Target, a DUF2190 family protein from Aestuariivirga sp.: MNNFVHEGHFLEVTAPYDVTSGDGLLRGALFGIATSWARQGETVSISTAGVFDLKRETDEHWEVGEPIYWDDAGKRFTREAKGAVMVGVAVSHTRGQDHPWVRGKLIGHAALQESRNDPT

Starting binder, a nanobody (VHH), numbered sequentially along the chain: DVQLVESGGGLVQAGGSLGLSCAASGTTIRFKYMGWYRQAPGKQREMVATSNSAGNTYYADSAKGRFTISRDNAKNTVYLQMNSLKPEDTAVYYCNYYEGRAGGGPLDYWGQGTQVTVSS

Folding the sequences together gives this model.
């Protein structure tokens, strides 16, 4: 056996805030969808891979291939990159205001928001 | 060859109930957005209820608390239970299948509709 442990599609993390099943959860560079209810400080399993119907504001629209960001301050998925982290890619076009979801494939982490040329 | 066939429409008195069915063929509804829309004479077609593959639902304000969308994947059928009907619910009701795929554009199929008439 080498250094393989498991596929990493599900990871247990300490919940940084209260979550319920289907909520986005960001912890450092880890991002996933909570699989159950958990209070802040409790262990919860997150799904880091797969295609999900993610809650959106009905006035935000995606086309296939467009990035999906997580606004951790607002605890919401968004089109807006500023102040947010990329967590997925839309795999379907959204339809007007008819349904409050965007179908997205998770990229398995939060994409680097710290610039490669961070002045620190 | 995707076809959607609505049934269950008819004449009902105000305050009554009516159940609509939509049988799909030529595709499975399992992973699709399914919805019910309606169009009254002289009005634009409007969303009434939508459902995603995870069982999440979304309703127009005019339908909340009175209408329930549901699906039976084994029968490849989507339903709309309408309670507490009002004359303003009078319309042709359409079943909708939506898939927002990238290649070839989104797939957007409609049934032929079923008339619902609510008398005062």
């Amino acid at each position: 056996m080498n250094n393989f442990v498991h596929e990493g599609h599900f990871l247990e993390v300490t919940a940084p805030y209260d979550v319920t099943s289907g909520d986005g959860l960001l912890r450092g560079a880890l991002f996933g969808i909570a699989t159950s209810w958990a209070r802040q400080g409790e262990t919860v399993s997150i799904s880091t891979a797969g295609v999900f119907d993610l809650k959106r504001e009905t006035d935000e629209h995606w086309e296939v291939g467009e990035p999906i960001y997580w606004d951790d301050a607002g605890k919401r998925f968004t089109r807006e990159a500023k102040g947010a982290v990329m967590v997925g890619v839309a795999v379907s076009h959204t339809r007007g205001q008819d349904h409050p979801w965007v179908r997205g494939k998770l990229i398995g982490h939060a994409a680097l928001q710290e610039s490669r040329n961070d002045p620190t | 060859d995707v076809q959607l066939v609505e049934s269950g429409g008819g004449l009902v008195q105000a305050g009554g109930s009516l159940g609509l069915s939509c049988a799909a063929s030529g595709t499975t509804i399992r992973f699709k957005y399914m919805g019910w829309y309606r169009q009254a004479p002289g009005k634009q077609r409007e969303m009434v209820a939508t459902s995603n593959s995870a069982g999440n639902t979304y309703y127009a304000d005019s339908a909340k608390g009175r209408f329930t969308i549901s699906r039976d994947n084994a029968k490849n059928t989507v339903y709309l239970q309408m309670n507490s009907l009002k004359p303003e619910d009078t319309a042709v009701y359409y079943c909708n299948y939506y898939e927002g795929r990238a290649g070839g554009g989104p797939l957007d199929y409609w049934g032929q509709g079923t008339q619902v008439t609510v008398s005062s």

All complexes described here are computer models, so every structure and binding outcome is predicted rather than measured.

Tyr33Arg, in CDR1, is expected to hurt badly. In the starting design, which serves as the reference, Tyr33 hydrogen bonds to target Asp53 and lies against that residue, His99 and Trp101. Arginine could in principle pair with the aspartate, but the mutant cannot be placed reliably on the target. A flexible, charged chain is probably a poor stand-in for the ring.

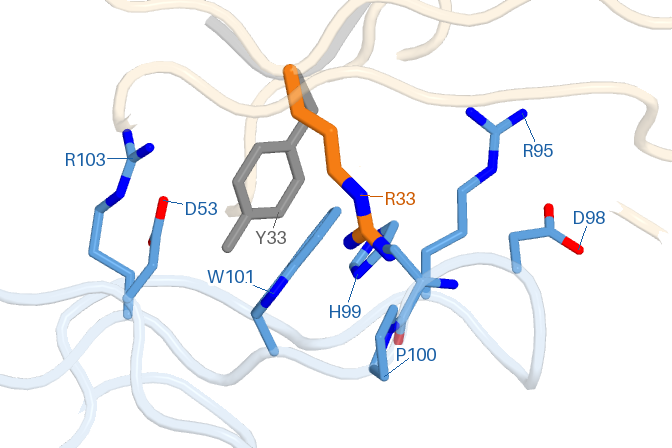
Tyr33Arg overlaid on the reference pose near target Asp53, His99 and Trp101, with the old side chain gray, the new one orange and target residues blue. These views use one predicted model apiece and draw its polar contacts as dashes; only those that persist from model to model count as bonds in the text.

Tyr33Asp is expected to be a much weaker binder than the reference, and no dependable complex emerges. Aspartate is too short to cover target His99 and Trp101 as tyrosine does, and its negative charge may repel target Asp53.

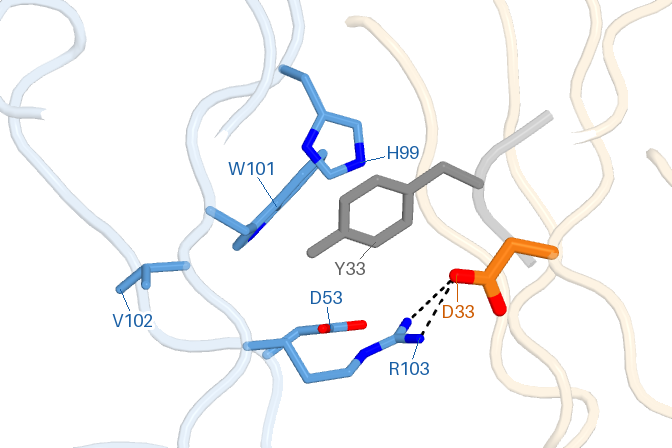
Tyr33Asp with target Asp53, His99, Trp101 and Arg103.

With Tyr33Gln, the modelled interaction gets far weaker and the binding position is uncertain. Glutamine is neutral and can donate a hydrogen bond, so the result suggests that a polar partner for target Asp53 cannot make up for the missing ring.

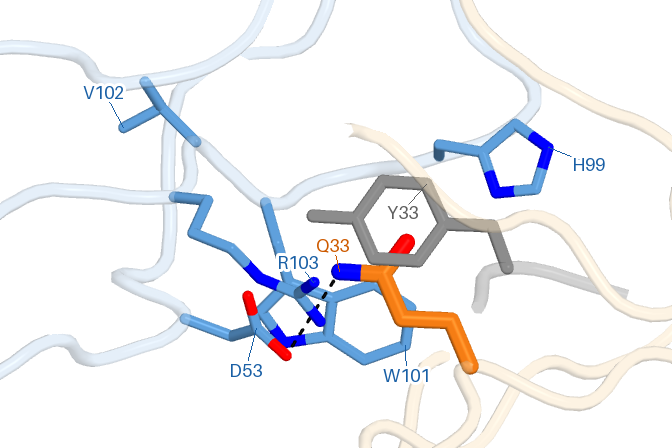
Tyr33Gln beside target Asp53, His99 and Trp101.

Thr50Gly, in CDR2, is expected to hurt severely. Binder Thr50 hydrogen bonds to the backbone of target Asp98, and the mutant has no well-defined placement. Glycine removes the hydroxyl and frees the backbone, either of which could unsettle the hold on this target loop.

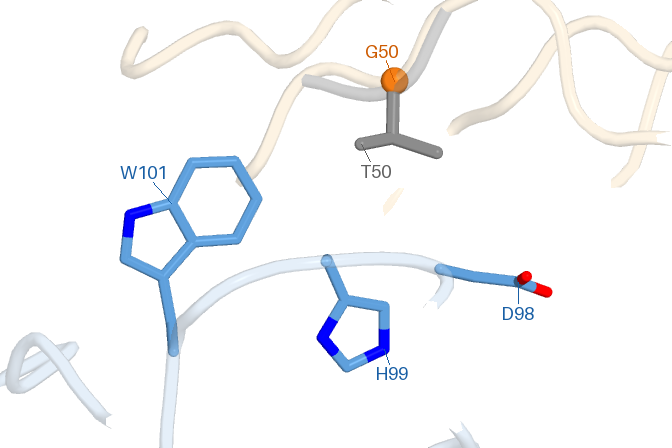
Thr50Gly overlaid on the reference pose, with target Asp98, His99 and Trp101.

The CDR2 mutant Asn52Arg/Tyr58Arg is expected to bind far more weakly. In the reference, Asn52 hydrogen bonds to target Asp53 and touches Trp101, while Tyr58 spreads across the target from Asp98 to Trp101. The model finds no trustworthy arrangement with the arginines. Long, charged chains may fit poorly around the tryptophan, but neither substitution can be blamed individually.

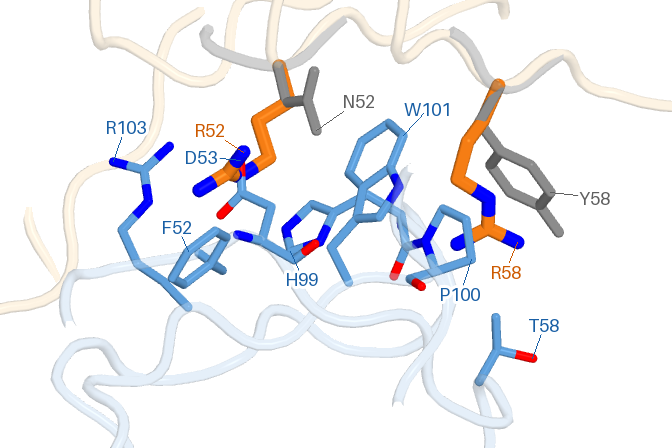
Asn52Arg/Tyr58Arg overlaid on the reference pose near target Asp53, His99, Pro100 and Trp101.

For Tyr33His, the modelled interaction is much weaker, with no settled binding position. Histidine retains an aromatic ring, but a smaller and more polar one. The target surface around His99 and Trp101 seems to need a broader, less polar face.

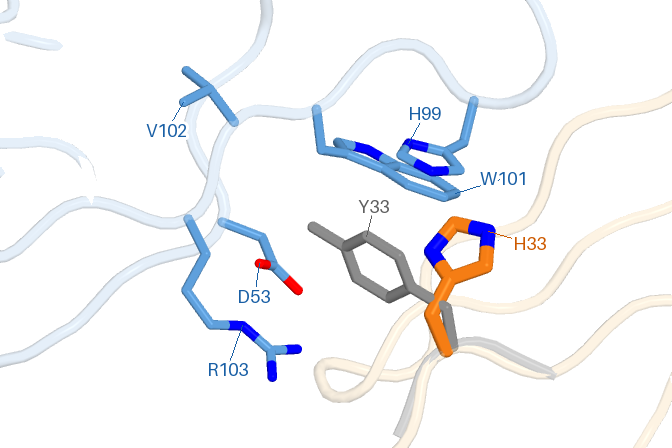
Tyr33His with target Asp53, His99, Trp101 and Arg103.

Thr57Leu/Tyr98Ile, spanning CDR2 and CDR3, is expected to hurt greatly. Binder Thr57 only grazes target Trp101, whereas Tyr98 hydrogen bonds to the backbone of target His93 and rests against Arg95. Isoleucine has neither hydroxyl nor ring, which might explain why the mutant cannot be positioned reliably, though the leucine could also contribute.

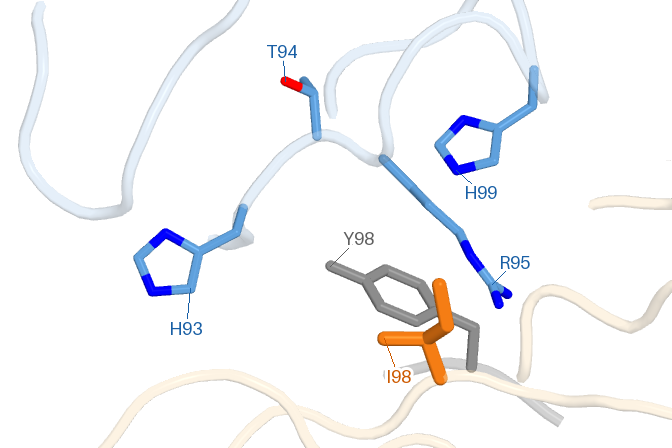
Tyr98Ile near target His93, Thr94, Arg95 and His99.

Phe31Tyr, in CDR1, is expected to make little difference, and the reference stays. Both residues hydrogen bond to target Arg103 through their own backbone, so the added hydroxyl has no evident part to play.

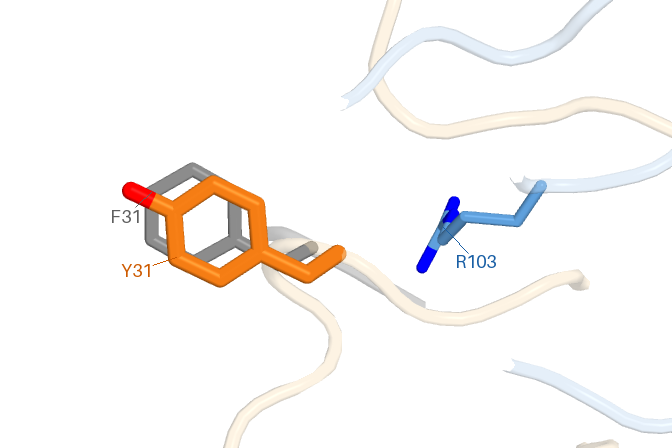
Phe31Tyr beside target Arg103.

Ala102Met, in CDR3, leaves the modelled interaction about the same and is not kept. Alanine just brushes target Val64, while methionine reaches far enough to lie against Val64 and Val91. The nonpolar pairing is chemically reasonable, but the extra contact brings no clear predicted gain.

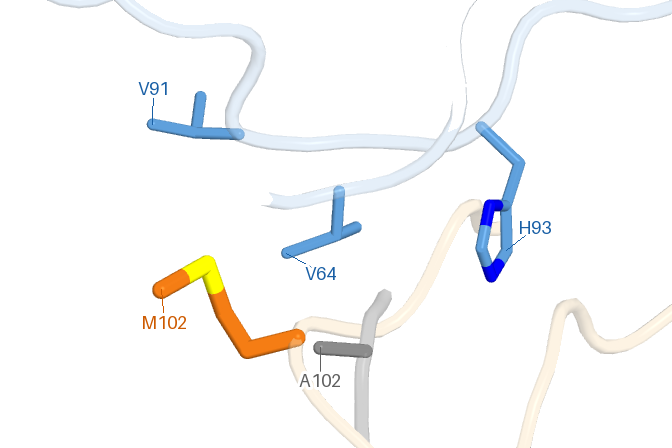
Ala102Met with target Val64, Val91 and His93.

Thr50Trp is expected to be a far weaker binder, and its placement is unresolved. Tryptophan lacks the hydroxyl that bonds to the backbone of target Asp98 and probably crowds that loop. Together with the glycine result, this suggests that binder position 50 suits a compact hydrogen-bonding side chain.

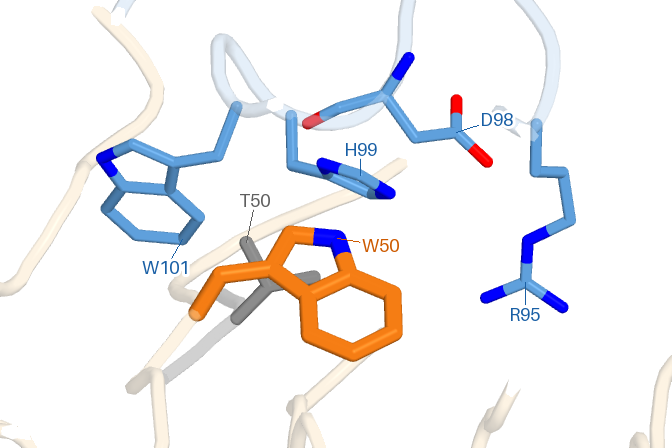
Thr50Trp among target Arg95, Asp98, His99 and Trp101.

Tyr33Phe is expected to help and becomes the reference. The hydrogen bond to target Asp53 disappears with the hydroxyl, but the ring still lies against Asp53, His99 and Trp101 and now meets Arg103 too. The six-membered ring thus appears to be what matters, in keeping with the earlier substitutions here. Burying the hydroxyl may cost more than its hydrogen bond returns.

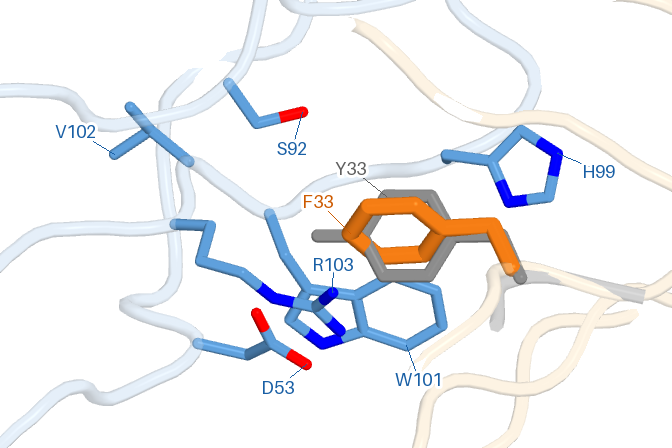
Tyr33Phe with target Asp53, His99, Trp101 and Arg103.

With Arg101Ile in CDR3, the modelled interaction gets stronger, and this mutant takes over as the reference. Binder Arg101 uses its backbone to hydrogen bond to target His93, whereas isoleucine makes only glancing contact with His93 and Val64. The backbone of binder Gly104 picks up a bond to His93, and binder Asn96 loses its bond to target Arg95. These exchanges do not clearly explain the gain, although an uncharged side chain may sit more comfortably near the valine.

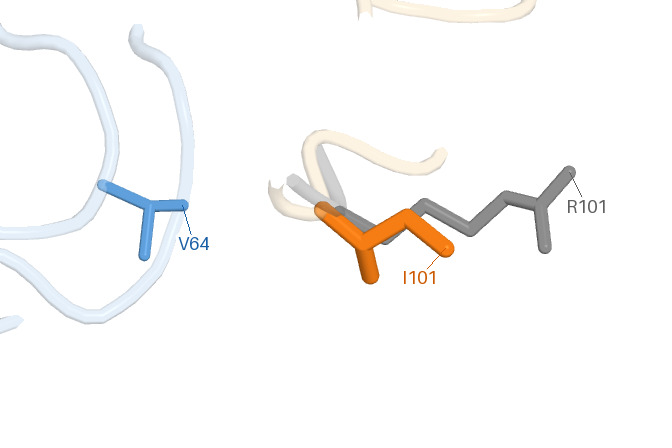
Arg101Ile beside target Val64.

Thr57Ser/Gly104Asp is expected to be a stronger binder, so both substitutions are carried into the reference. Ser57 skims target Trp101 just as threonine does. Asp104 has no persistent contact with the target, and the backbone bond to target His93 passes from binder position 104 to Ala102. Binder Ala102 also loses close contact with target Val64, and binder Asn52 loses its hydrogen bond to target Asp53. A rearranged CDR3 loop is plausible, but the contacts neither account for the improvement nor show which substitution causes it.

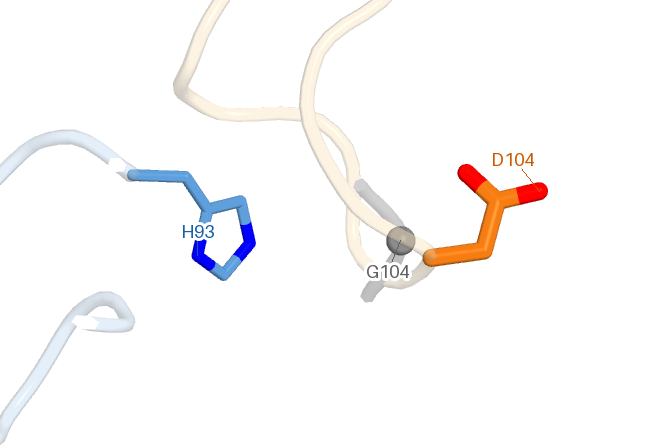
Gly104Asp near target His93.

Phe33Leu/Ser51Gly is expected to hurt considerably. Leucine keeps contact with target His99 but loses Asp53, Trp101 and Arg103, while binder position 51 remains at the fringe of target Trp101. Hydrogen bonds from binder Ser53 to target Asp53 and from binder Ala102 to target His93 vanish, and binder Tyr98 trades contact with target His99 for Thr94. Nonpolar character without a flat ring seems insufficient at position 33, though a more flexible CDR2 from the glycine may share the blame.

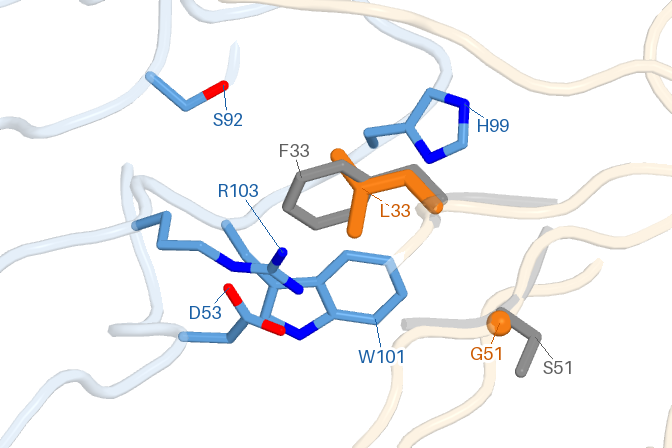
Phe33Leu/Ser51Gly with target Asp53, His99, Trp101 and Arg103.

Ser51Tyr/Ser53Asp, both in CDR2, makes the modelled interaction far weaker, leaving no credible bound arrangement. In the reference, Ser51 hardly meets target Trp101, but Ser53 hydrogen bonds to target Asp53 and Arg103. The new aspartate might attract the arginine yet repel the target's own aspartate, and the bulky tyrosine might distort CDR2. The two effects cannot be separated.

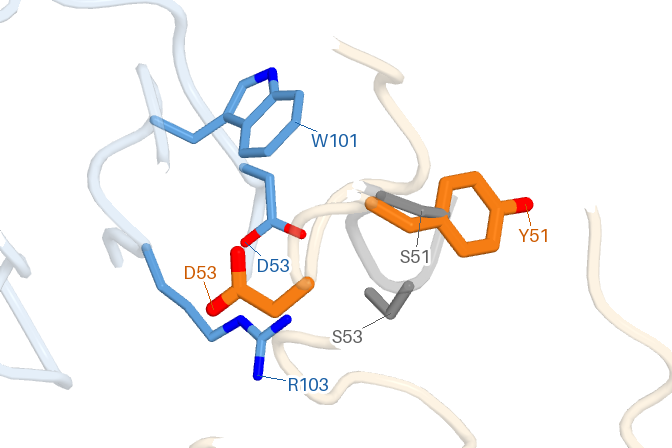
Ser51Tyr/Ser53Asp overlaid on the reference pose near target Asp53, Trp101 and Arg103.

Ala54Pro, in CDR2, is expected to be a weaker binder. Alanine lightly touches target Asp53, and proline makes no lasting contact. Neighboring binder Ser53 loses its hydrogen bonds to target Asp53 and Arg103, and binder Tyr98 loses its bond to the backbone of target His93. Binder Asn52 regains its bond to target Asp53, apparently without compensating. Proline's rigid backbone probably reshapes the turn that positions the serine.

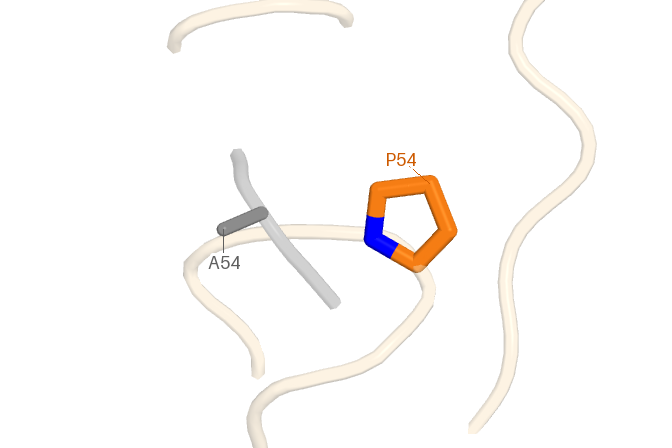
Ala54Pro, with the reference binder overlaid on the mutant's pose.

The best design overall is Tyr33Phe/Thr57Ser/Arg101Ile/Gly104Asp. It is expected to be a much stronger binder than the starting nanobody, although confidence in its modelled interface is only moderate.

Its sequence: DVQLVESGGGLVQAGGSLGLSCAASGTTIRFKFMGWYRQAPGKQREMVATSNSAGNSYYADSAKGRFTISRDNAKNTVYLQMNSLKPEDTAVYYCNYYEGIAGDGPLDYWGQGTQVTVSS

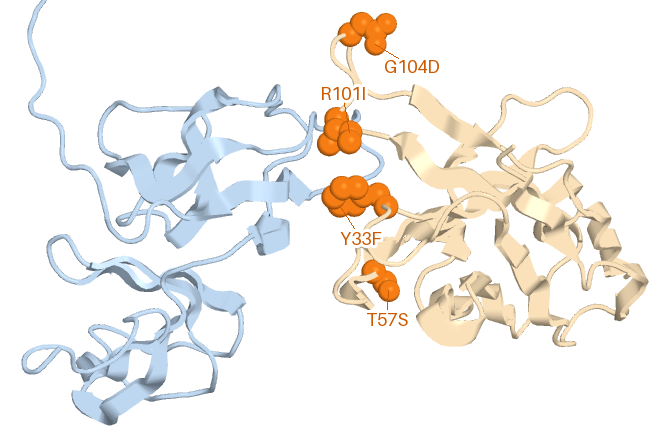
The whole final complex, with the target pale blue, the binder pale orange and the side chains that differ from the start as orange spheres.

The predictions favor a binder that covers the target's strand residues Asp53, Trp101 and Arg103 while holding the loop from His93 to Pro100. The clearest preference is for a broad aromatic ring at binder position 33, with phenylalanine ahead of tyrosine and the charged or smaller polar alternatives far behind. Around it, binder Asn52, Asn56 and Tyr58 lie against target Trp101, and the small, neutral Ser53 bridges target Asp53 and Arg103. Position 31 bonds through its backbone and accepts either phenylalanine or tyrosine.

Along the target loop, the models favor a compact hydroxyl-bearing residue at binder position 50 for the backbone of Asp98, with framework residues Tyr37 and Met47 against the same aspartate. Binder Tyr98 and Pro106 flank target Arg95, and binder Asp108 forms a salt bridge with it, while Tyr98 and the CDR3 backbone hydrogen bond to target His93. The tip of CDR3 has more latitude: isoleucine is preferred to arginine at 101, methionine at 102 adds little, and aspartate at 104 is favored alongside serine at 57.

The predictions argue against losing the six-membered ring at binder position 33, against glycine or tryptophan at 50, and against proline at 54. Arginines at 52 and 58, aspartate at 53 and the removal of Tyr98 are also disfavored, though the evidence for these comes only from paired substitutions.